# Building a Nanobody Interface on Acyl Carrier Protein

The most distinctive feature of this site was an exposed phenylalanine on a helix, with acidic residues crowded around it. The target was acyl carrier protein, the small protein that carries growing acyl chains in fatty acid synthesis. A binder here had to cover a greasy ring without ignoring the negative charge beside it. The starting point was a nanobody that reached the site with all three of its complementarity-determining regions (CDRs).

Target, acyl carrier protein: MPETIEERVLKVIAKTQRIPVETVTPQSSFEELGIDSMDSINILFDLESEFEVEIDDEQARHIRYVHEMIAGVTKLLEAKEKASQES

Starting nanobody: QVQLQESGGGLVQAGGSLRLSCAASGRTLSDYFMGWFRKAPGKEREFVAAIGKLGSRTYYADSVKGRFAFSRDNAKNTVYLQMNSLKPEDTAVYYCVASKGAGFRYPDADAYDYWGQGTQVTVSS

In silico complex, binder last:
Amino acid sequence: MPETIEERVLKVIAKTQRIPVETVTPQSSFEELGIDSMDSINILFDLESEFEVEIDDEQARHIRYVHEMIAGVTKLLEAKEKASQES
Amino acid sequence: QVQLQESGGGLVQAGGSLRLSCAASGRTLSDYFMGWFRKAPGKEREFVAAIGKLGSRTYYADSVKGRFAFSRDNAKNTVYLQMNSLKPEDTAVYYCVASKGAGFRYPDADAYDYWGQGTQVTVSS
């Protein structure tokens, strides 16, 4: 069974923050997880590597909750997949 | 394992420019986060810049932001650090660094498994 996008995002955050993956949920806030601005930058590096997407800094700046990041990555992957099907 | 070789260092007057190159052998750089660190005499190693595996995400130390530009050319298996408006304070040995980086942390020297031998940059007043 392939991992879901959600599962992969949770794992990336957990690895970057060096915390157990079970402590990271879609409902977690970045504040609750202790994610500061440096951590956010590292997470963006790791997410772009994991999913092979480019994440816009302006959109990412407004993210406060893990579920928002999951939704953003999902949308980018759906757009990427749709573009490849139309070509 | 990847082997890194810096080039392009040298002596330059303040306000001048240099372009550092770092070529890799053994493995393709496309699998690696890349960075630059520098070591000046009497100082600890200092983070300079990091670049993501796709090349679109870069991050710079505040001391060089706006003056340095980091880029990668995965087809040539090479990364570049364009250094403009150089200051005497930029004098250091510059190290090209690489990480495969599950859980990558850009400012931490121990996040990078591979280090070049370094290239000397000297900025005269």
């Amino acid at each position: 069974m392939p991992e879901t996008i959600e599962e992969r995002v949770l794992k990336v955050i957990a690895k970057t923050q060096r915390i157990p993956v079970e402590t990271v949920t879609p409902q977690s806030s970045f504040e609750e997880l202790g994610i500061d601005s440096m951590d956010s930058i590292n997470i963006l590096f790791d997410l772009e590597s994991e999913f092979e997407v480019e994440i816009d800094d302006e959109q990412a700046r407004h993210i406060r909750y893990v579920h928002e990041m999951i939704a953003g990555v999902t949308k980018l992957l759906e757009a990427k997949e749709k573009a490849s099907q139309e070509s | 394992q990847v082997q890194l070789q810096e080039s392009g260092g040298g002596l330059v007057q303040a306000g001048g420019s240099l372009r550092l190159s770092c070529a890799a052998s053994g493995r393709t750089l496309s699998d690696y986060f890349m960075g630059w660190f520098r070591k000046a005499p009497g100082k600890e190693r200092e983070f300079v810049a990091a670049i993501g595996k796709l090349g679109s995400r870069t991050y710079y130390a505040d001391s060089v932001k706006g003056r340095f530009a980091f880029s990668r050319d995965n087809a040539k298996n090479t990364v570049y650090l364009q250094m403009n408006s150089l200051k005497p304070e930029d004098t250091a040995v510059y190290y090209c660094v690489a990480s495969k980086g599950a859980g990558f942390r850009y400012p931490d020297a121990d996040a990078y498994d591979y280090w070049g031998q370094g290239t000397q940059v000297t900025v005269s007043s």

Residues are numbered sequentially along each chain shown. Every complex was modelled by computer, and whether a design binds better or worse is likewise a computed prediction, not a measurement.

The central phenylalanine is target Phe45. Target Met38, Ile41 and Asn42 lie to one side of it, Glu48 to Asp57 to another, and Thr16 and Arg18 at the far edge. Each design below was compared with the reference, the best design so far, and its substitutions were kept only if it was predicted to improve on that reference.

## CDR2 and the CDR3 arginine

The first design combined Gly52→Met+Tyr59→Leu, both in CDR2. Predicted binding was greatly reduced, and the reference stayed as it was. Binder Tyr59 had packed on target Ile41 and Phe45, while Gly52 only grazed Phe45. The new complex could not be modelled reliably, so its contacts are unknown. One plausible reason is that methionine's bulk crowded a spot where glycine had left room.

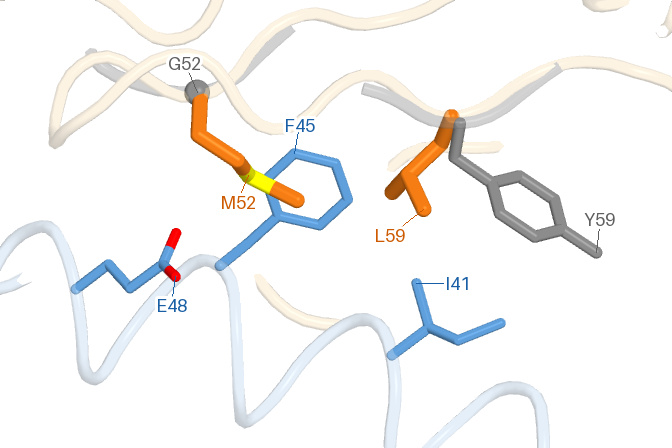
Gly52→Met and Tyr59→Leu near target Ile41, Phe45 and Glu48, with the old side chains gray, the new ones orange and the target's residues blue. These views use one predicted model apiece and draw its polar contacts as dashes; the text follows the consensus of the predictions, so the two can differ.

The next design moved to CDR3 with Phe104→Ile+Arg105→Ser. It was predicted to be strongly deleterious and was not kept. Phe104 had packed on target Phe45, and its backbone had hydrogen-bonded to Asp46. The Arg105 side chain had hydrogen-bonded to the backbone of Thr16, paired with Asp39 in a salt bridge and packed on Asn42, despite sitting near the like charge of Arg18. No trustworthy model showed what replaced these contacts. Serine, short and uncharged, probably could not do arginine's work.

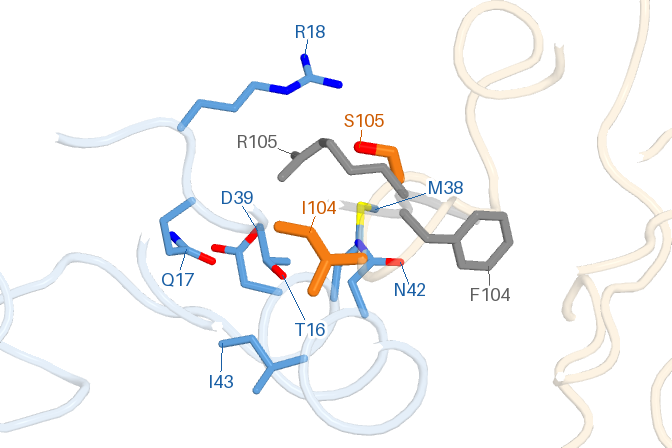
Phe104→Ile and Arg105→Ser, laid onto the reference's pose, with target Thr16, Arg18, Met38, Asp39 and Asn42 among the residues drawn.

Phe33→Tyr+Arg57→Tyr paired a CDR1 substitution with one in CDR2. The modelled interaction became far weaker, leaving the reference in place. Phe33 had packed on target Phe45 and Ser49. Arg57 had packed on Leu44, Phe45 and Glu48, formed salt bridges with Glu48 and Asp57, and hydrogen-bonded to the backbone of Ile55. The new arrangement was too uncertain to read, but tyrosine cannot supply the positive charge that those two acids had met, which may account for much of the loss.

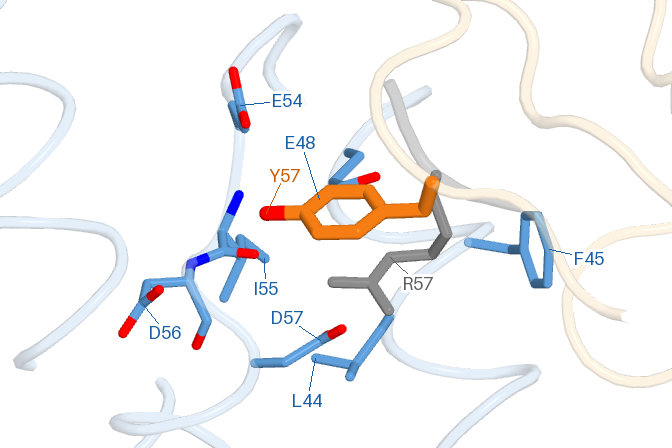
Arg57→Tyr, laid onto the reference's pose, near target Leu44, Phe45, Glu48, Ile55 and Asp57.

Arg105→Pro was tested alone. It was predicted to diminish binding severely, so arginine remained. Because nothing else changed, this result belonged to position 105 itself. Proline has neither the charge to pair with target Asp39 nor a polar side chain to bond with the backbone of Thr16, a likely reason for the drop, although the model gave no dependable view of the new contacts.

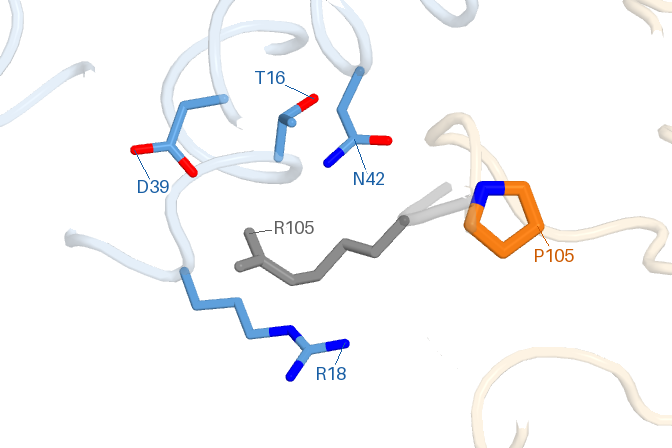
Arg105→Pro, laid onto the reference's pose, near target Thr16, Arg18, Asp39 and Asn42.

A broader design carried Phe33→His+Thr58→Phe+Arg105→Thr+Tyr106→His. Predicted binding was again much reduced, and none of the four was retained. Tyr106 had packed on target Met38, Ile41, Asn42 and Phe45, with a backbone hydrogen bond to Asn42, whereas Thr58 had only brushed Phe45. The altered interface could not be resolved. The loss of arginine's charge at 105 may have contributed, but the four effects cannot be separated.

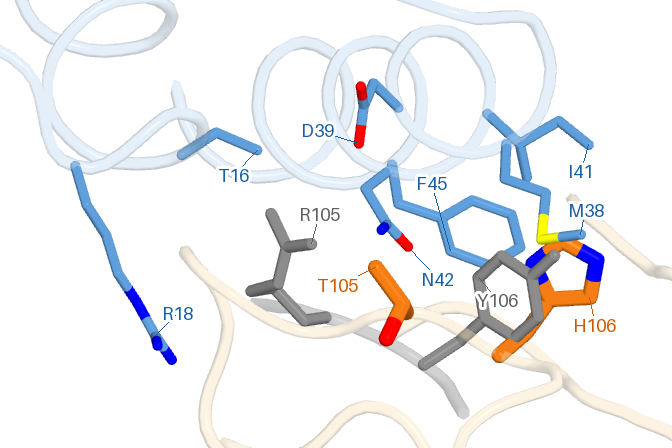
Arg105→Thr and Tyr106→His near target Thr16, Arg18, Met38, Asp39, Ile41, Asn42 and Phe45.

## CDR1 and the CDR3 loop over Phe45

The following design combined Phe33→Met+Ala102→Lys+Tyr106→Met+Ala111→Ser. The modelled interaction became much stronger, and all four substitutions entered the new reference. Met33 kept the packing on target Phe45 and Ser49. Met106 kept Ile41, Phe45 and the backbone bond to Asn42, but gave up packing on Met38 and Asn42. Lys102 came lightly against Lys15 and Asp46, and Ser111 had no steady contact.

Elsewhere, binder Lys53 gained a salt bridge with target Glu52 and a hydrogen bond to the backbone of Ser49, and Ala50 now packed on Phe45. Arg105 lost its salt bridge with Asp39, and Pro107 its packing on Met38. The added positive charge of Lys102 plausibly suited an acidic surface, but no single substitution can be credited.

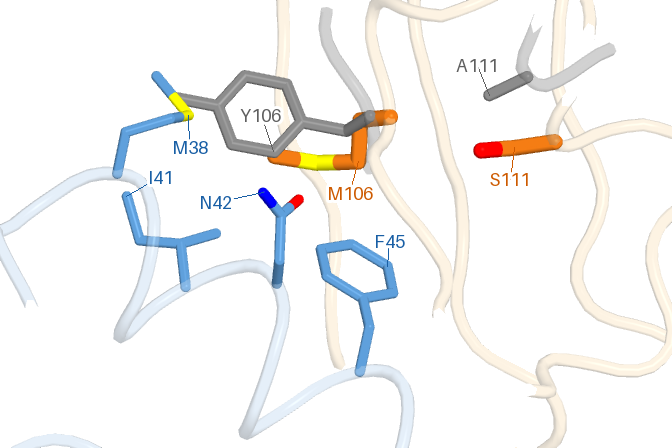
Tyr106→Met and Ala111→Ser near target Met38, Ile41, Asn42 and Phe45.

Next came Met33→Ala+Lys102→Ala+Arg105→His+Met106→Tyr, which restored the starting residues at 102 and 106. It was predicted to be deleterious, and the reference was unchanged. Tyr106 regained packing on target Met38 and Asn42, and His105 still hydrogen-bonded to the backbone of Thr16. Against that, Ala33 lost its steady contact with Phe45 and Ser49, and the backbone bond from binder Gly103 to target Arg18 disappeared. Alanine's small side chain probably left part of Phe45 uncovered.

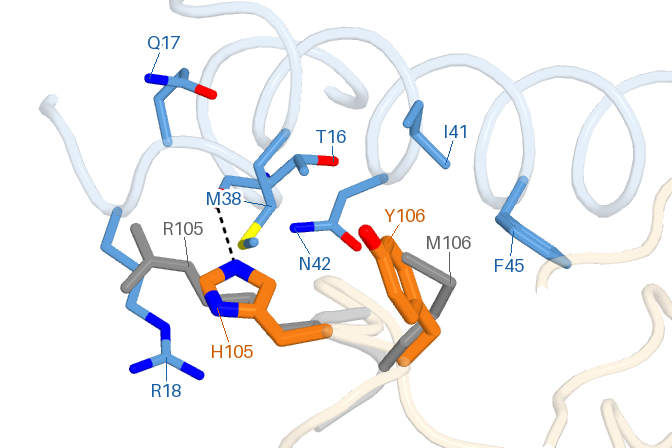
Arg105→His and Met106→Tyr near target Thr16, Arg18, Met38, Ile41, Asn42 and Phe45.

Ile51→Glu+Gly103→Pro changed one residue in CDR2 and one in CDR3. Predicted binding fell sharply, and neither was carried forward. Ile51 had only skimmed target Phe45, but the backbone of Gly103 had hydrogen-bonded to both Arg18 and Asp46. The new contacts could not be established. Replacing glycine, the most flexible residue, may have stiffened the very stretch of backbone that made those bonds.

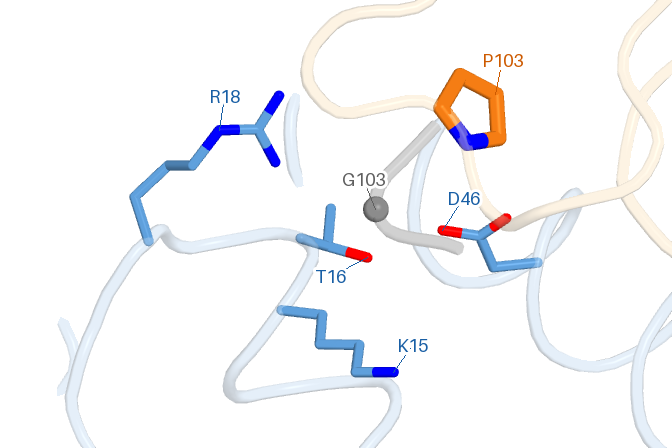
Gly103→Pro, laid onto the reference's pose, near target Lys15, Thr16, Arg18 and Asp46.

## The CDR2 edge beside the acidic loop

Leu54→Phe+Arg57→Pro altered the edge of CDR2. Binding was predicted to be weaker, so both original residues stayed. Phe54 kept Leu54's packing on target Glu52, Val53 and Glu54 and added Glu48. Pro57 still packed against Phe45 and its neighbors, but the salt bridges to Glu48 and Asp57 were gone, as was the bond to the backbone of Ile55. The lost charge pairing probably outweighed the extra packing.

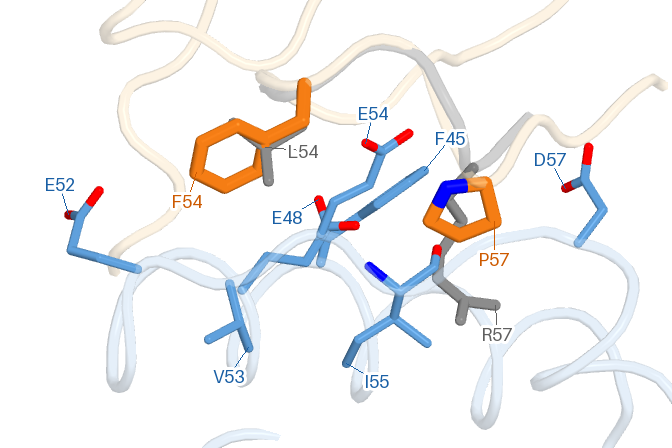
Leu54→Phe and Arg57→Pro, with the old binder laid onto the new pose, near target Phe45, Glu48, Glu52, Val53, Glu54, Ile55 and Asp57.

Gly52→Val+Lys100→Gln came next. The prediction was strongly unfavorable, and the reference held. Both original residues had made only marginal contacts, Gly52 with target Phe45 and Lys100 with Ser49, so lost contacts hardly explain so large an effect. The new complex offered no reliable detail. As with methionine earlier, added bulk at position 52 may have been poorly tolerated.

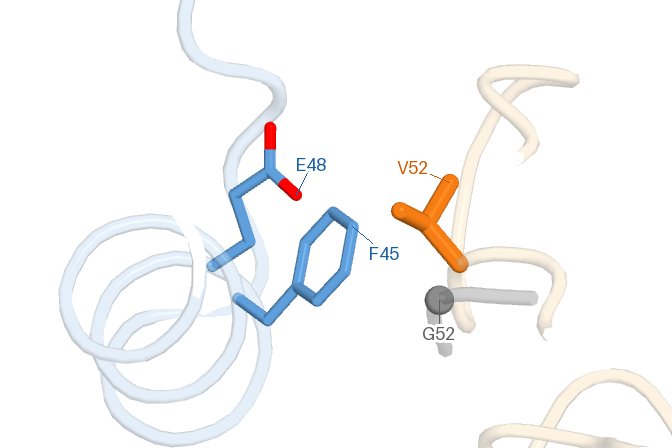
Gly52→Val near target Phe45 and Glu48.

A four-part design joined Leu54→Phe+Thr58→Ile+Lys102→Val+Arg105→Glu. It was predicted to weaken binding greatly, and nothing was kept. In the reference, Arg105 hydrogen-bonded to the backbone of target Thr16 and packed on Arg18 and Asn42, while Lys102 lay lightly against Lys15 and Asp46. What followed could not be modelled with confidence. The design removed two positive charges and added a negative one beside a largely acidic surface, a reasonable though unproven explanation.

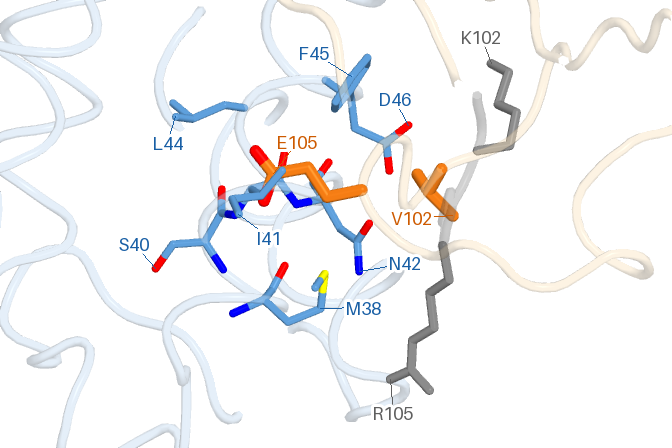
Lys102→Val and Arg105→Glu, laid onto the reference's pose, with target Met38, Asn42, Phe45 and Asp46 among the residues drawn.

## From Phe45 to Arg18

Ala50→Val+Asp108→Glu reached opposite sides of the site. Together they were predicted to boost binding, and both joined the reference. Val50 went on packing against target Phe45, as Ala50 had, with a larger hydrophobic side chain. Asp108 had made no steady contact, whereas Glu108 formed a salt bridge with target Arg18. That pairing of opposite charges may have helped, but the design does not show how the gain was shared.

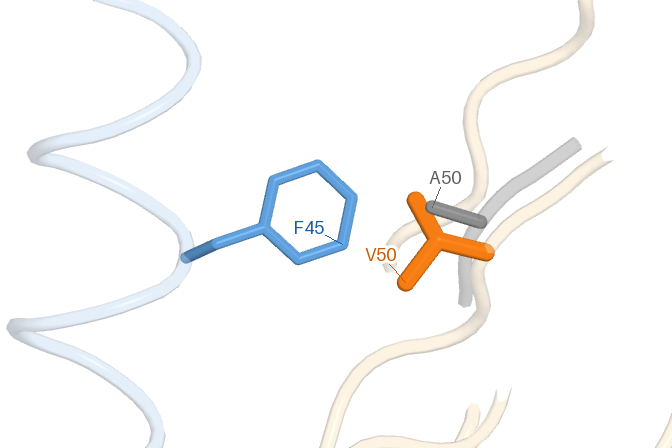
Ala50→Val near target Phe45.

Lys53→Tyr+Leu54→Val+Lys102→Arg+Arg105→Tyr followed. The modelled interaction was far weaker, and the reference remained. There, Lys102 had come to form a salt bridge with target Glu50 and a backbone hydrogen bond to Asp46; Arg102 held no steady contact. Tyr53 kept packing on Ser49 but lost the salt bridge with Glu52, and Val54 packed on Glu52 alone. Tyr105 exchanged the bond to the Thr16 backbone for one to Asp39. The loss of two salt bridges is a likely contributor.

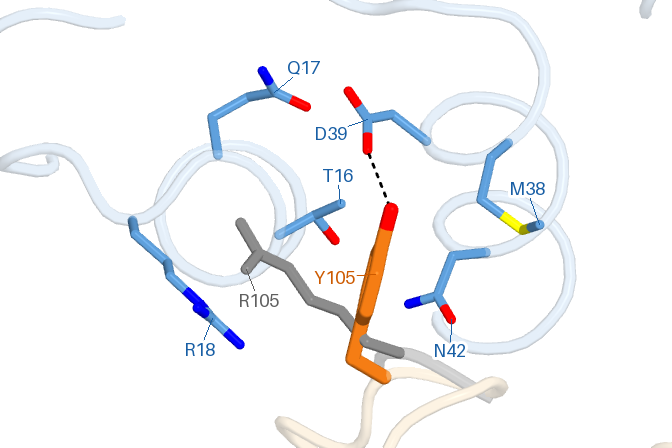
Arg105→Tyr near target Thr16, Arg18, Met38, Asp39 and Asn42.

Leu54→Val+Tyr59→His+Gly101→Thr+Arg105→Gly spanned CDR2 and CDR3. Predicted binding was heavily reduced, and no substitution was adopted. Val54 again touched only target Glu52, and His59 lost Met38 while keeping Ile41 and Phe45. Gly105, lacking a side chain, merely approached Asn42. Binder Lys53 also lost its salt bridge with Glu52. The shrinkage at 105 probably mattered, but the combination hides its share.

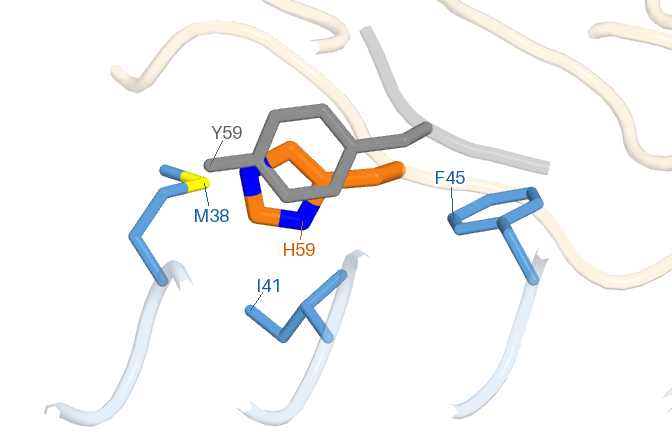
Tyr59→His near target Met38, Ile41 and Phe45.

## The Met38 corner and the CDR3 phenylalanine

Pro107→Tyr was a single substitution in CDR3. It was predicted to be beneficial, and Tyr107 entered the reference. Pro107 had no steady contact with the target at that stage, whereas Tyr107 packed on target Met38. A large aromatic side chain probably covered this hydrophobic residue better, and here the improvement belonged to one position.

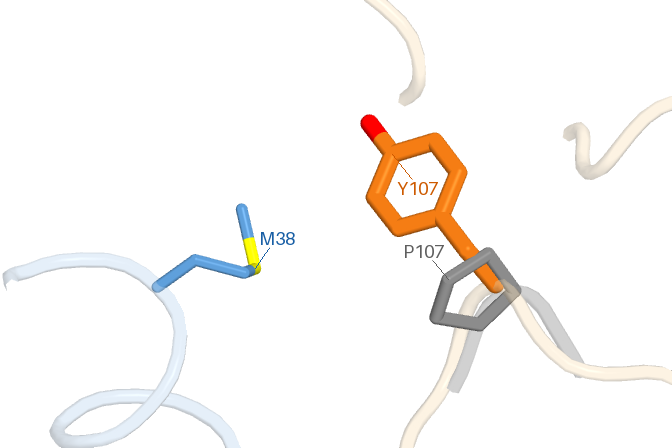
Pro107→Tyr near target Met38.

Ile51→Met+Leu54→Arg+Thr58→Gln+Gly103→Ser was tried next. It was predicted to be strongly deleterious, and all four original residues stayed. Arg54 would have brought positive charge toward target Glu52 and Glu54, which might have looked favorable. With no dependable model of the new contacts, the result is not explained by them, though Gly103, whose backbone bonded to Arg18 and Asp46, had again been replaced.

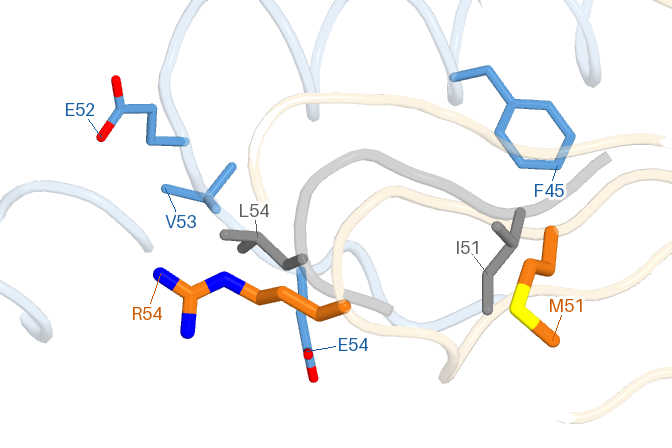
Ile51→Met and Leu54→Arg near target Phe45, Glu52, Val53 and Glu54.

Phe104→Tyr changed CDR3 by a single hydroxyl group. Even so, predicted binding dropped steeply, and phenylalanine was retained. Phe104 had packed on target Phe45 and Asp46, with its backbone bonded to Asp46. Tyr104 lost that packing, and its backbone bonded to Asn42 instead. The backbone bonds from Lys102 to Asp46 and from Gly103 to Arg18 also vanished. The added polarity probably suited a position against Phe45 poorly.

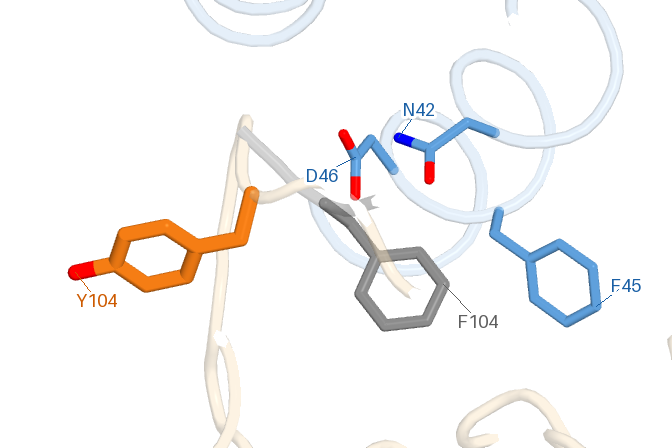
Phe104→Tyr near target Asn42, Phe45 and Asp46.

The best design overall was therefore the one completed by Pro107→Tyr. It carried Phe33→Met, Ala50→Val, Ala102→Lys, Tyr106→Met, Pro107→Tyr, Asp108→Glu and Ala111→Ser, and its predicted binding was much stronger than that of the starting nanobody.

Best design: QVQLQESGGGLVQAGGSLRLSCAASGRTLSDYMMGWFRKAPGKEREFVAVIGKLGSRTYYADSVKGRFAFSRDNAKNTVYLQMNSLKPEDTAVYYCVASKGKGFRMYEADSYDYWGQGTQVTVSS

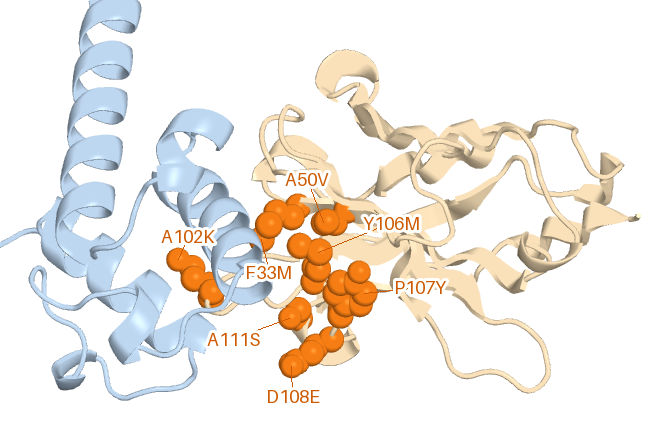
The whole final complex, with the target pale blue, the binder pale orange and the side chains that differ from the start shown as orange spheres.

## What this target wants from a binder

The predictions favored a hydrophobic cover over target Phe45, ringed by positive charge. At binder position 104 they favored phenylalanine: tyrosine alone was costly, and isoleucine fared badly in a pair. Tyr59 also looked valuable, since designs with leucine or histidine there did poorly, though never in isolation. Methionine at 33 and 106 and valine at 50 belonged to improved designs, but their separate contributions remain unknown. Tyrosine at 107, facing target Met38, was the one gain traced to a single substitution.

Around that core, the acids favored basic side chains. Arg57 met target Glu48 and Asp57, Lys53 met Glu52, and Lys102 met Glu50; every design that replaced any of them was predicted to be worse, always alongside other changes. Arg105 was the firmest case. Seven different replacements accompanied losses, and proline did so alone. Near target Arg18 the preference may reverse, as the salt bridge from Glu108 suggests.

The predictions also advised caution at Gly52 and Gly103, where every replacement tried came with a large loss, and at Leu54, where phenylalanine, valine and arginine all appeared in weaker designs. Those substitutions were never tested singly, so they are warnings rather than rules. For a new binder, the computed results favored keeping Phe104 and Arg105, covering Met38 with an aromatic ring, and matching the acidic rim with lysine or arginine.